# Shaping a nanobody against an IS110 family transposase

An arginine one place from the end of the target chain stood out at this site, touched by three residues of the starting binder. The target was an IS110 family transposase from Actinomycetes, possibly a single domain of it, and the binder was a nanobody. All structures and outcomes here were computed, and none was measured in an experiment.

Target sequence: MTVIIGMDPHKRSATIEIINQSATILATGRYGTDAAGYREMVTAAQQFPDRVWAIEGCNGVGRHLAHRLIHDGESVIDVPAKLSAQVRVFATGNGRKTDPVDAHSVALAALRSPNLRR

Starting nanobody: QVQLQESGGGLVQAGGSLRLSCAASGSTSGIYQMGWYRQAPGKEREFVAAILWSGSTYYADSVKGRFTISRDNAKNTVYLQMNSLKPEDTAVYYCAVLGLGPRVKRYWGQGTQVTVSS

In silico complex, binder last:
């Protein structure tokens, strides 16, 4: 069963959240974007052999992580920031007003937005 | 469901060229990303090339400059032009597609054999 790994990338770190197709949270983590952090992140993801990465801003802050993952054979979905922000608002906003984008919202955007093609 | 049919494999002399094709059929409206992987006897499956919906392309270092991935969006078909083939390129080549839809799912073709003789 394919899991979705939502990623909220920053310049020196990335936060991930792994969900199943029912949106159940299976794991979370925060990793550096250097070689060691990347290796740790991918090792944690390997507990889910059937996986897809959903990354906010593959043409922006997330570009290098997305390229590295794709080069290593991982499947990557680009989630526009506008779409993940919309998902956060839709998810009833239980006090999440100050957190415009997070790994959870990125994963949900990939799960619930059947056509992310541009 | 998505069905994948690879074609274009065969036996070729070192230095030669082959062009692989992979046609996707079925529920193709959710196709997000298409690519090629390969597996040589006794080795793990490895990434070869991918093309995103945006048109961006990615290549494994071992094939960069020799292989070219392209796609025909109207036909949901991906191609792999393989030039300057080497015996180390001998493998079963698999087409892979990431589909977005009711479920996020990765689909695999049955594979096509490429054999490069010296």
């Amino acid at each position: 069963m394919t899991v979705i790994i939502g990623m909220d990338p920053h310049k020196r770190s990335a936060t991930i959240e792994i969900i199943n197709q029912s949106a159940t949270i299976l794991a979370t983590g925060r990793y550096g974007t250097d070689a060691a952090g990347y290796r740790e992140m991918v090792t944690a993801a390997q507990q889910f052999p059937d996986r897809v990465w959903a990354i906010e801003g593959c043409n922006g802050v997330g570009r290098h992580l997305a390229h590295r993952l794709i080069h290593d054979g991982e499947s990557v979905i680009d989630v526009p920031a506008k779409l993940s922000a919309q998902v956060r608002v839709f998810a009833t906003g239980n006090g999440r007003k100050t957190d415009p984008v997070d790994a959870h919202s990125v994963a949900l955007a990939a799960l619930r937005s059947p056509n992310l093609r541009r | 469901q998505v069905q994948l049919q690879e074609s274009g494999g065969g036996l070729v002399q070192a230095g030669g060229s082959l062009r692989l094709s992979c046609a996707a059929s079925g529920s193709t409206s959710g196709i997000y990303q298409m690519g090629w992987y390969r597996q040589a006897p006794g080795k793990e499956r490895e990434f070869v090339a991918a093309i995103l919906w945006s048109g961006s392309t990615y290549y494994a270092d071992s094939v960069k400059g020799r292989f070219t991935i392209s796609r025909d969006n109207a036909k949901n078909t991906v191609y792999l032009q393989m030039n300057s083939l080497k015996p180390e390129d001998t493998a079963v080549y698999y087409c892979a597609v990431l589909g977005l839809g009711p479920r996020v799912k990765r689909y695999w073709g049955q594979g096509t054999q490429v054999t490069v003789s010296s």

Residues are numbered sequentially along each chain, without an antibody numbering scheme. The nanobody's CDR1 loop and W53 met the target's R117. CDR3 lay over the target's strand residues I4, V52 and I77, while CDR2 and the framework faced its helix at H67, I70 and H71. Each mutant carried one or more swaps in the nanobody and was compared with the current lead, the best design up to that point.

## The helix contact and CDR3

Against the starting design, Y58N, L100A and K105E together were predicted to leave a far poorer binder. In CDR2, Y58 had hydrogen-bonded to the target's H67 and rested against H67 and I70. In CDR3, L100 had covered the target's I77 and L116, while K105 only grazed its T2. The mutant had no reliable bound arrangement. Shrinking two contacting side chains was a plausible cause, but no single swap could be blamed.

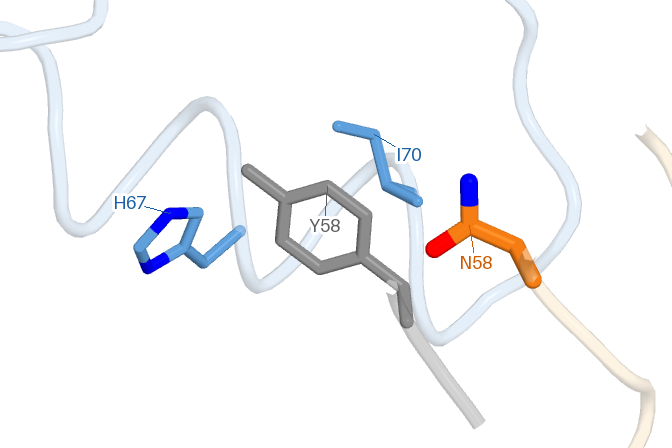
Y58N is shown by the target's H67 and I70, with the old side chain gray, the new one orange and target residues blue. The close-ups each come from a single predicted structure, whose polar contacts are dashed; only those that persist from model to model count as bonds in the text.

The model suggested that G101Q raised affinity, and this mutant became the current lead. The CDR3 glycine had only brushed the target's L111 and P114, whereas glutamine lay against P114. A side chain here probably supplied contact surface that glycine could not.

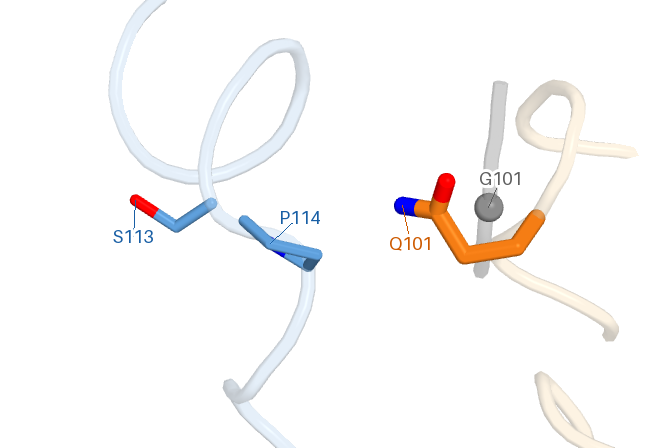
G101Q is shown with the target's S113 and P114.

V104I placed above the current lead in predicted binding and was carried forward. Like valine, isoleucine sat against the target's I4 and V52 and made a backbone hydrogen bond to Q21, but it added another to T2. The nanobody's R103 also settled against the target's M1, while Q101 lost its packing with P114. One more carbon may have filled the hydrophobic patch better and shifted CDR3.

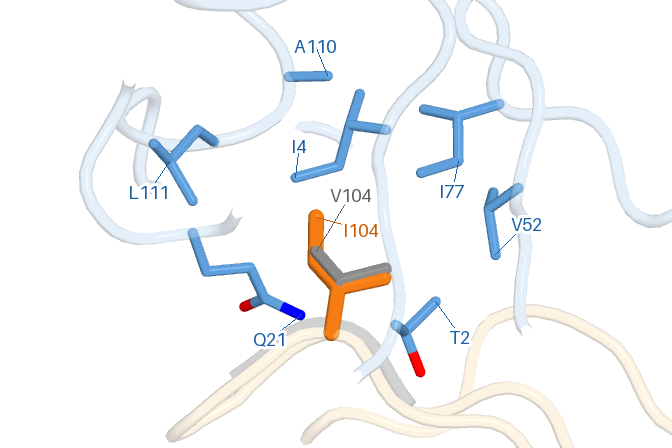
V104I is shown among the target's T2, I4, Q21, V52, I77, A110 and L111.

## CDR1 and the target's strands

The T28V swap left predicted affinity about the same and was not kept. Both side chains only skimmed the target's R117, so replacing a hydroxyl with a methyl at this edge of CDR1 seemed to matter little.

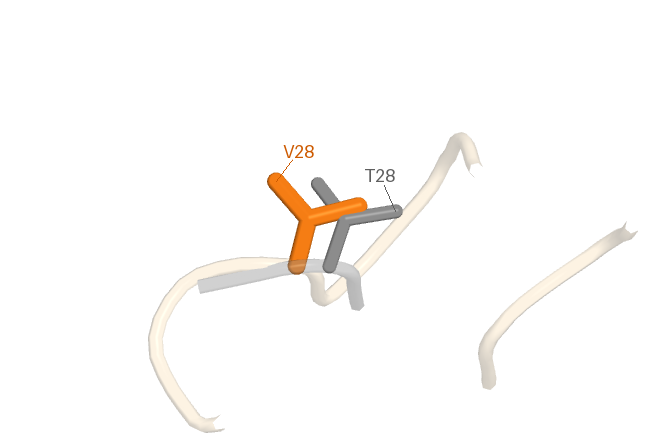
T28V is shown with no target residue near enough to draw.

R106E was predicted to make a much poorer binder than the current lead. The CDR3 arginine had hydrogen-bonded to the target's S75 and the backbone of G73, and with glutamate the model found no convincing complex. Glutamate is shorter and cannot donate a hydrogen bond to a backbone carbonyl, and it may also have been repelled by the target's nearby D50.

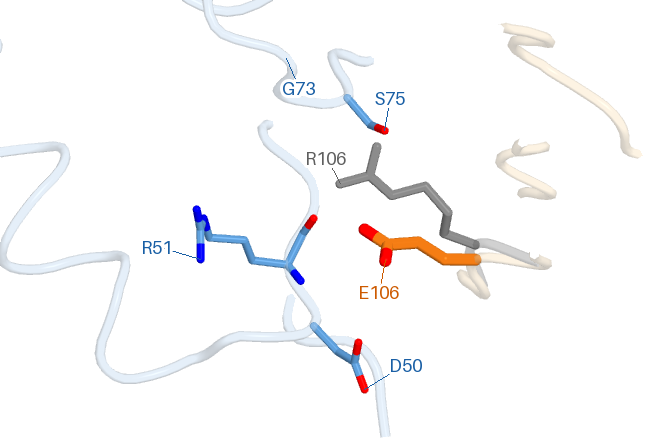
R106E is laid onto the earlier design's pose, beside the target's D50, R51, G73 and S75.

The model suggested that I31W left affinity roughly where it was, so I31 stayed. Its backbone had hydrogen-bonded to the target's R117, whereas tryptophan made no lasting contact. Elsewhere, the nanobody's Q33 gained a bond to the target's V76 backbone and I104 reached the target's I77, but framework Y37 lost its bond to the target's G73 backbone. These changes may have offset one another.

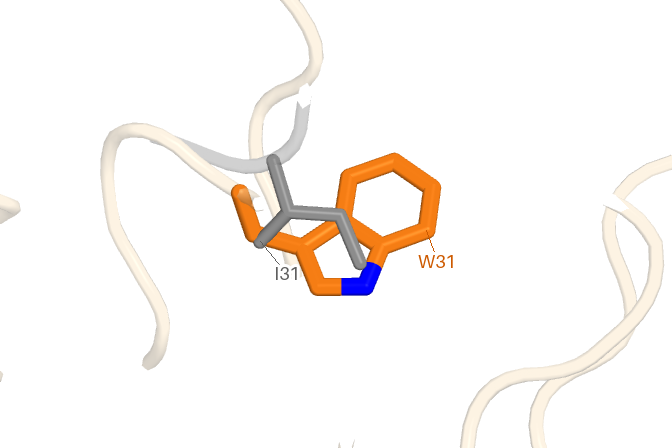
I31W is shown with no target residue within drawing range.

Q33Y fell far below the current lead in predicted binding. This CDR1 glutamine had lightly touched the target's E74, S75 and V76. Tyrosine grazed only S75, and the nanobody's R106 lost its bond to the target's G73 backbone. The rigid ring may have disturbed the fit along the strand, though such small contact changes did not fully explain the drop.

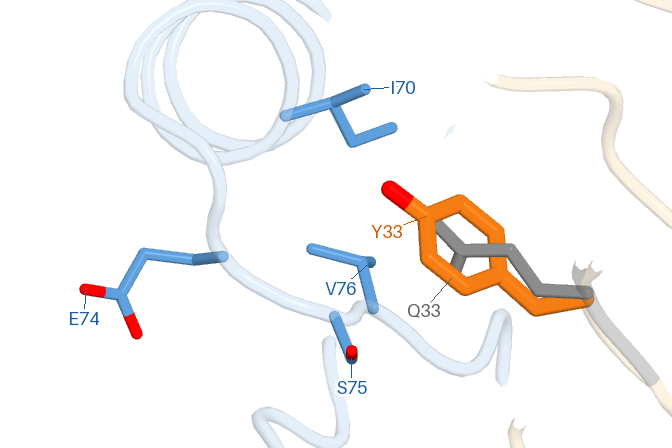
Q33Y is shown near the target's I70, E74, S75 and V76.

The R103D swap largely spared predicted affinity and was set aside. Arginine had leaned on the target's M1, while aspartate scarcely reached M1 and Q21. Since even a charge reversal was tolerated, this CDR3 contact was probably peripheral.

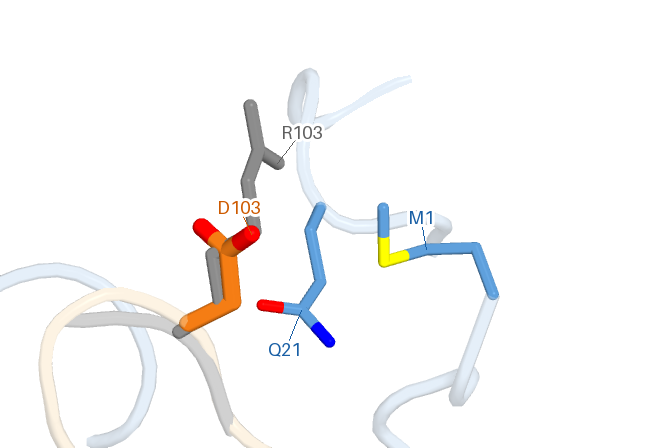
R103D is shown beside the target's M1 and Q21.

Y32L was expected to bind far more weakly than the current lead. The CDR1 tyrosine had lain against the target's I77 and R117 and hydrogen-bonded to the backbone of D78. With leucine, no dependable binding mode emerged. Leucine is hydrophobic but has neither the flat ring nor the hydroxyl, and either or both may have been needed.

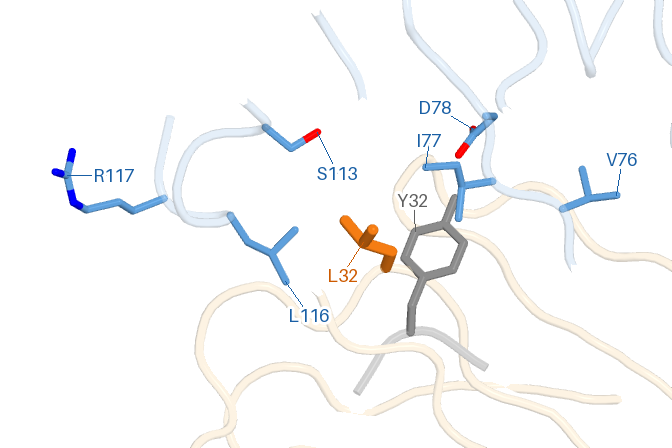
Y32L is shown among the target's V76, I77, D78, S113, L116 and R117.

The model suggested that L98I left affinity much lower than before. In CDR3, leucine had nestled against the target's V52 and I77, and the mutant could not be placed with confidence. Isoleucine has the same atoms but branches closer to the backbone, so shape probably mattered here as well as hydrophobicity.

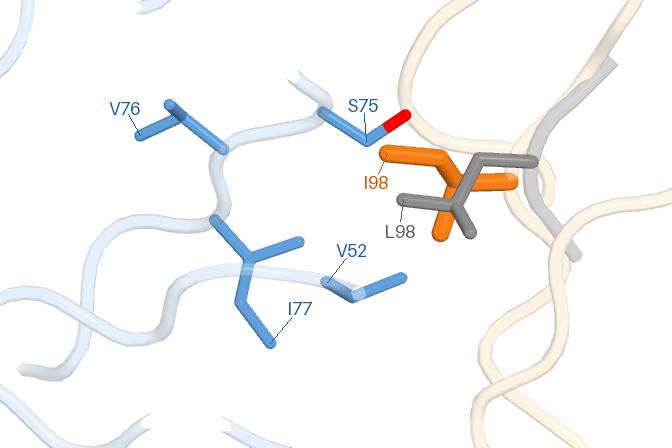
L98I is shown with the target's V52, S75, V76 and I77.

Q33G ranked far below the current lead in predicted binding. Removing the side chain that brushed the target's E74, S75 and V76 left no credible complex. As tyrosine had also fared badly, glutamine may have offered a close fit or supported neighboring loops in a way its light contacts did not reveal.

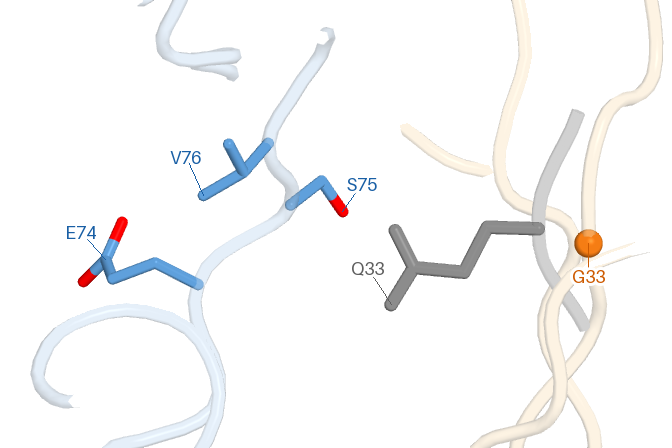
Q33G is laid onto the earlier design's pose, next to the target's E74, S75 and V76.

## Contacts across the three loops

Together, S29D, Q33W and W53F severely compromised predicted affinity. The nanobody's S29 backbone had hydrogen-bonded to the target's R117, W53 had pressed against the same arginine, and Q33 had bordered the target's strand. The model could not settle on a bound structure. Earlier swaps at position 33 made Q33W a suspect, but its effect was not isolated.

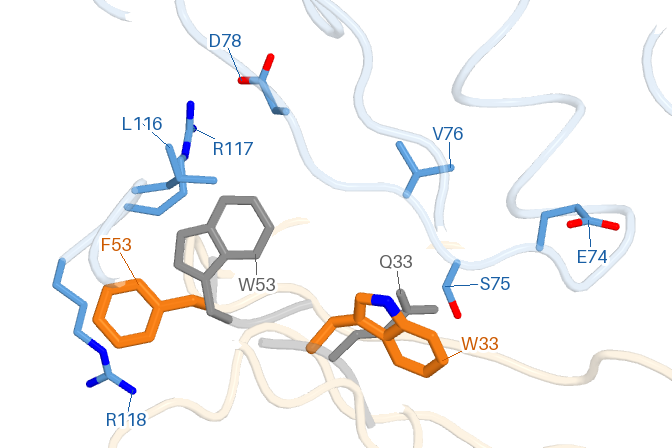
W53F and Q33W are shown with the target's E74, S75, V76, D78, L116, R117 and R118.

I104D was predicted to leave a far poorer binder than the current lead. Isoleucine had covered the target's I4 and V52 while its backbone bonded to T2 and Q21, and aspartate gave no trustworthy complex. Burying a charge against hydrophobic side chains is costly, which would explain why valine and isoleucine both suited this spot better.

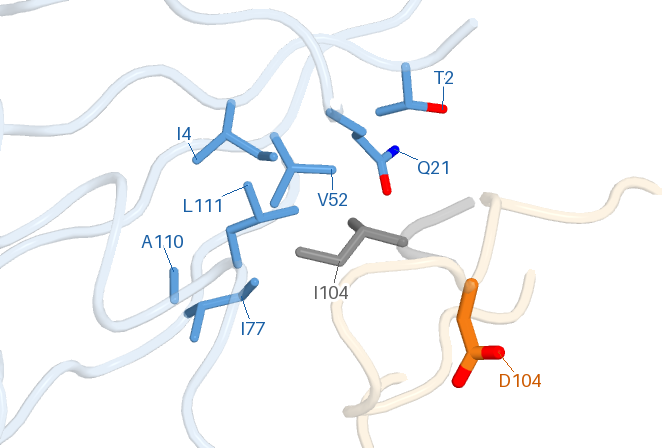
I104D is laid onto the earlier design's pose, among the target's T2, I4, Q21, V52, I77, A110 and L111.

The model suggested that Q33D, L52F and S54G together lowered affinity sharply. In the current lead, CDR2 residues L52 and S54 had no stable target contact, and Q33 had only light ones. The mutant's placement was uncertain. An aspartate near the target's E74 may have been unfavorable, but the three swaps could not be separated.

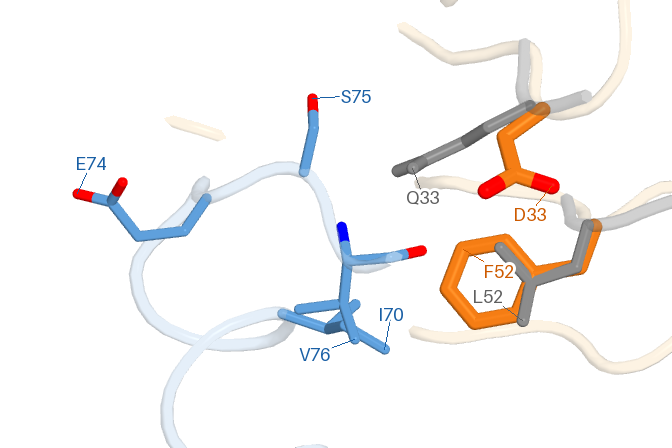
Q33D and L52F are laid onto the earlier design's pose, near the target's I70, E74, S75 and V76.

## Around the target's C-terminal stretch

G30Y, Y59Q and Q101R together placed above the current lead in predicted binding, and all three were carried forward. At CDR1 position 30, tyrosine lay against the target's R117, which glycine had only grazed. Y59Q in CDR2 gave up a backbone hydrogen bond to the target's H71. At position 101, a faint touch on the target's P114 gave way to hydrogen bonds from arginine to the backbone of A110, L111 and S113. Arginine suits the exposed carbonyls at a helix end, though its share of the gain was not isolated.

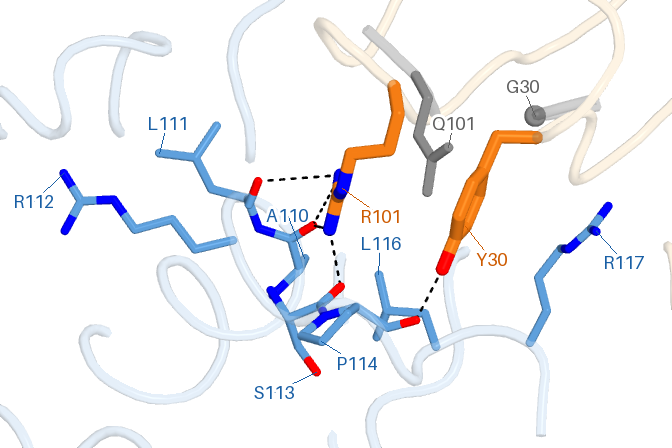
Q101R and G30Y are shown with the target's A110, L111, R112, S113, P114, L116 and R117.

The Y30T swap left predicted affinity about level, so tyrosine remained. Threonine barely reached the target's R117. Losing the ring contact cost little, which suggested that it had not been the main source of the preceding gain.

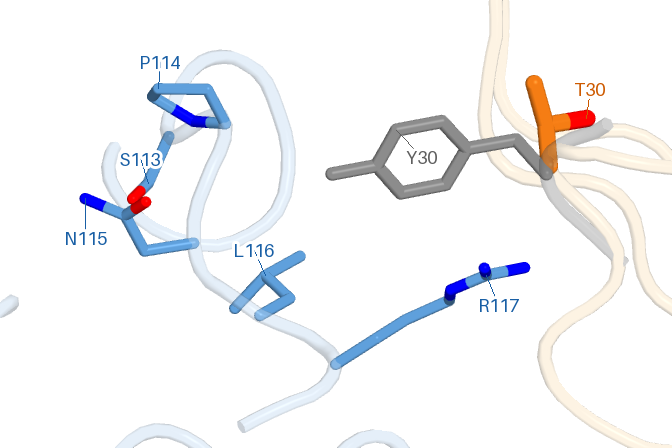
Y30T is shown beside the target's S113, P114, N115, L116 and R117.

G99R was predicted to make a better binder than the current lead, and it was kept. Neither glycine nor arginine held a steady target contact at this CDR3 position. However, the nanobody's R106 gained a salt bridge with the target's D50, while S29 lost its backbone bond to the target's R117. The benefit was probably indirect, perhaps from restraining the loop.

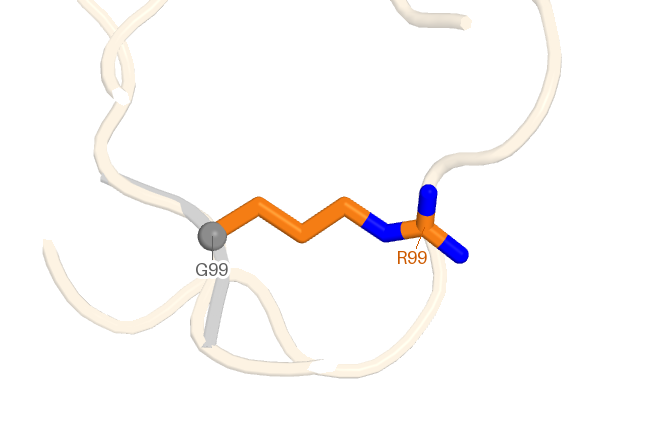
G99R is shown with no target residue close enough to draw.

## What the target wants from a binder

The best design overall carried G30Y, Y59Q, G99R, G101R and V104I. It was predicted to bind far better than the starting nanobody, with a confidently modelled interface.

Final nanobody: QVQLQESGGGLVQAGGSLRLSCAASGSTSYIYQMGWYRQAPGKEREFVAAILWSGSTYQADSVKGRFTISRDNAKNTVYLQMNSLKPEDTAVYYCAVLRLRPRIKRYWGQGTQVTVSS

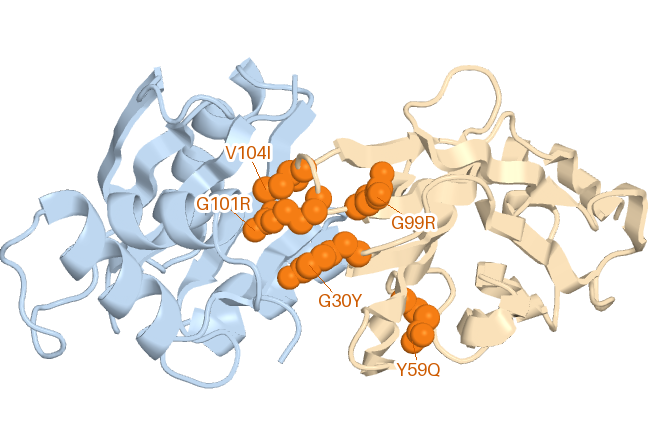
The final complex is shown with the target pale blue, the binder pale orange and side chains that differ from the start as orange spheres.

The predictions favored well-fitted hydrophobic side chains over the target's I4, V52 and I77, with leucine at nanobody position 98 and isoleucine at 104. They favored tyrosine at 32 to span the target's I77, D78 and R117, glutamine at 33 beside the strand, and arginine at 106 facing the target's D50 and S75. Arginine at 99 helped without a steady contact of its own. At 101, glutamine outdid glycine, and the best design used arginine to reach the target's backbone at the helix end.

The nanobody's W53, Y58 and L100 also lay in the final interface, but were changed only alongside other swaps, so their individual importance stayed uncertain. Positions 28, 30, 31 and 103 tolerated the swaps tried. The predictions argued against acidic residues at 104 and 106, isoleucine at 98, leucine at 32, and any of the tested replacements for Q33.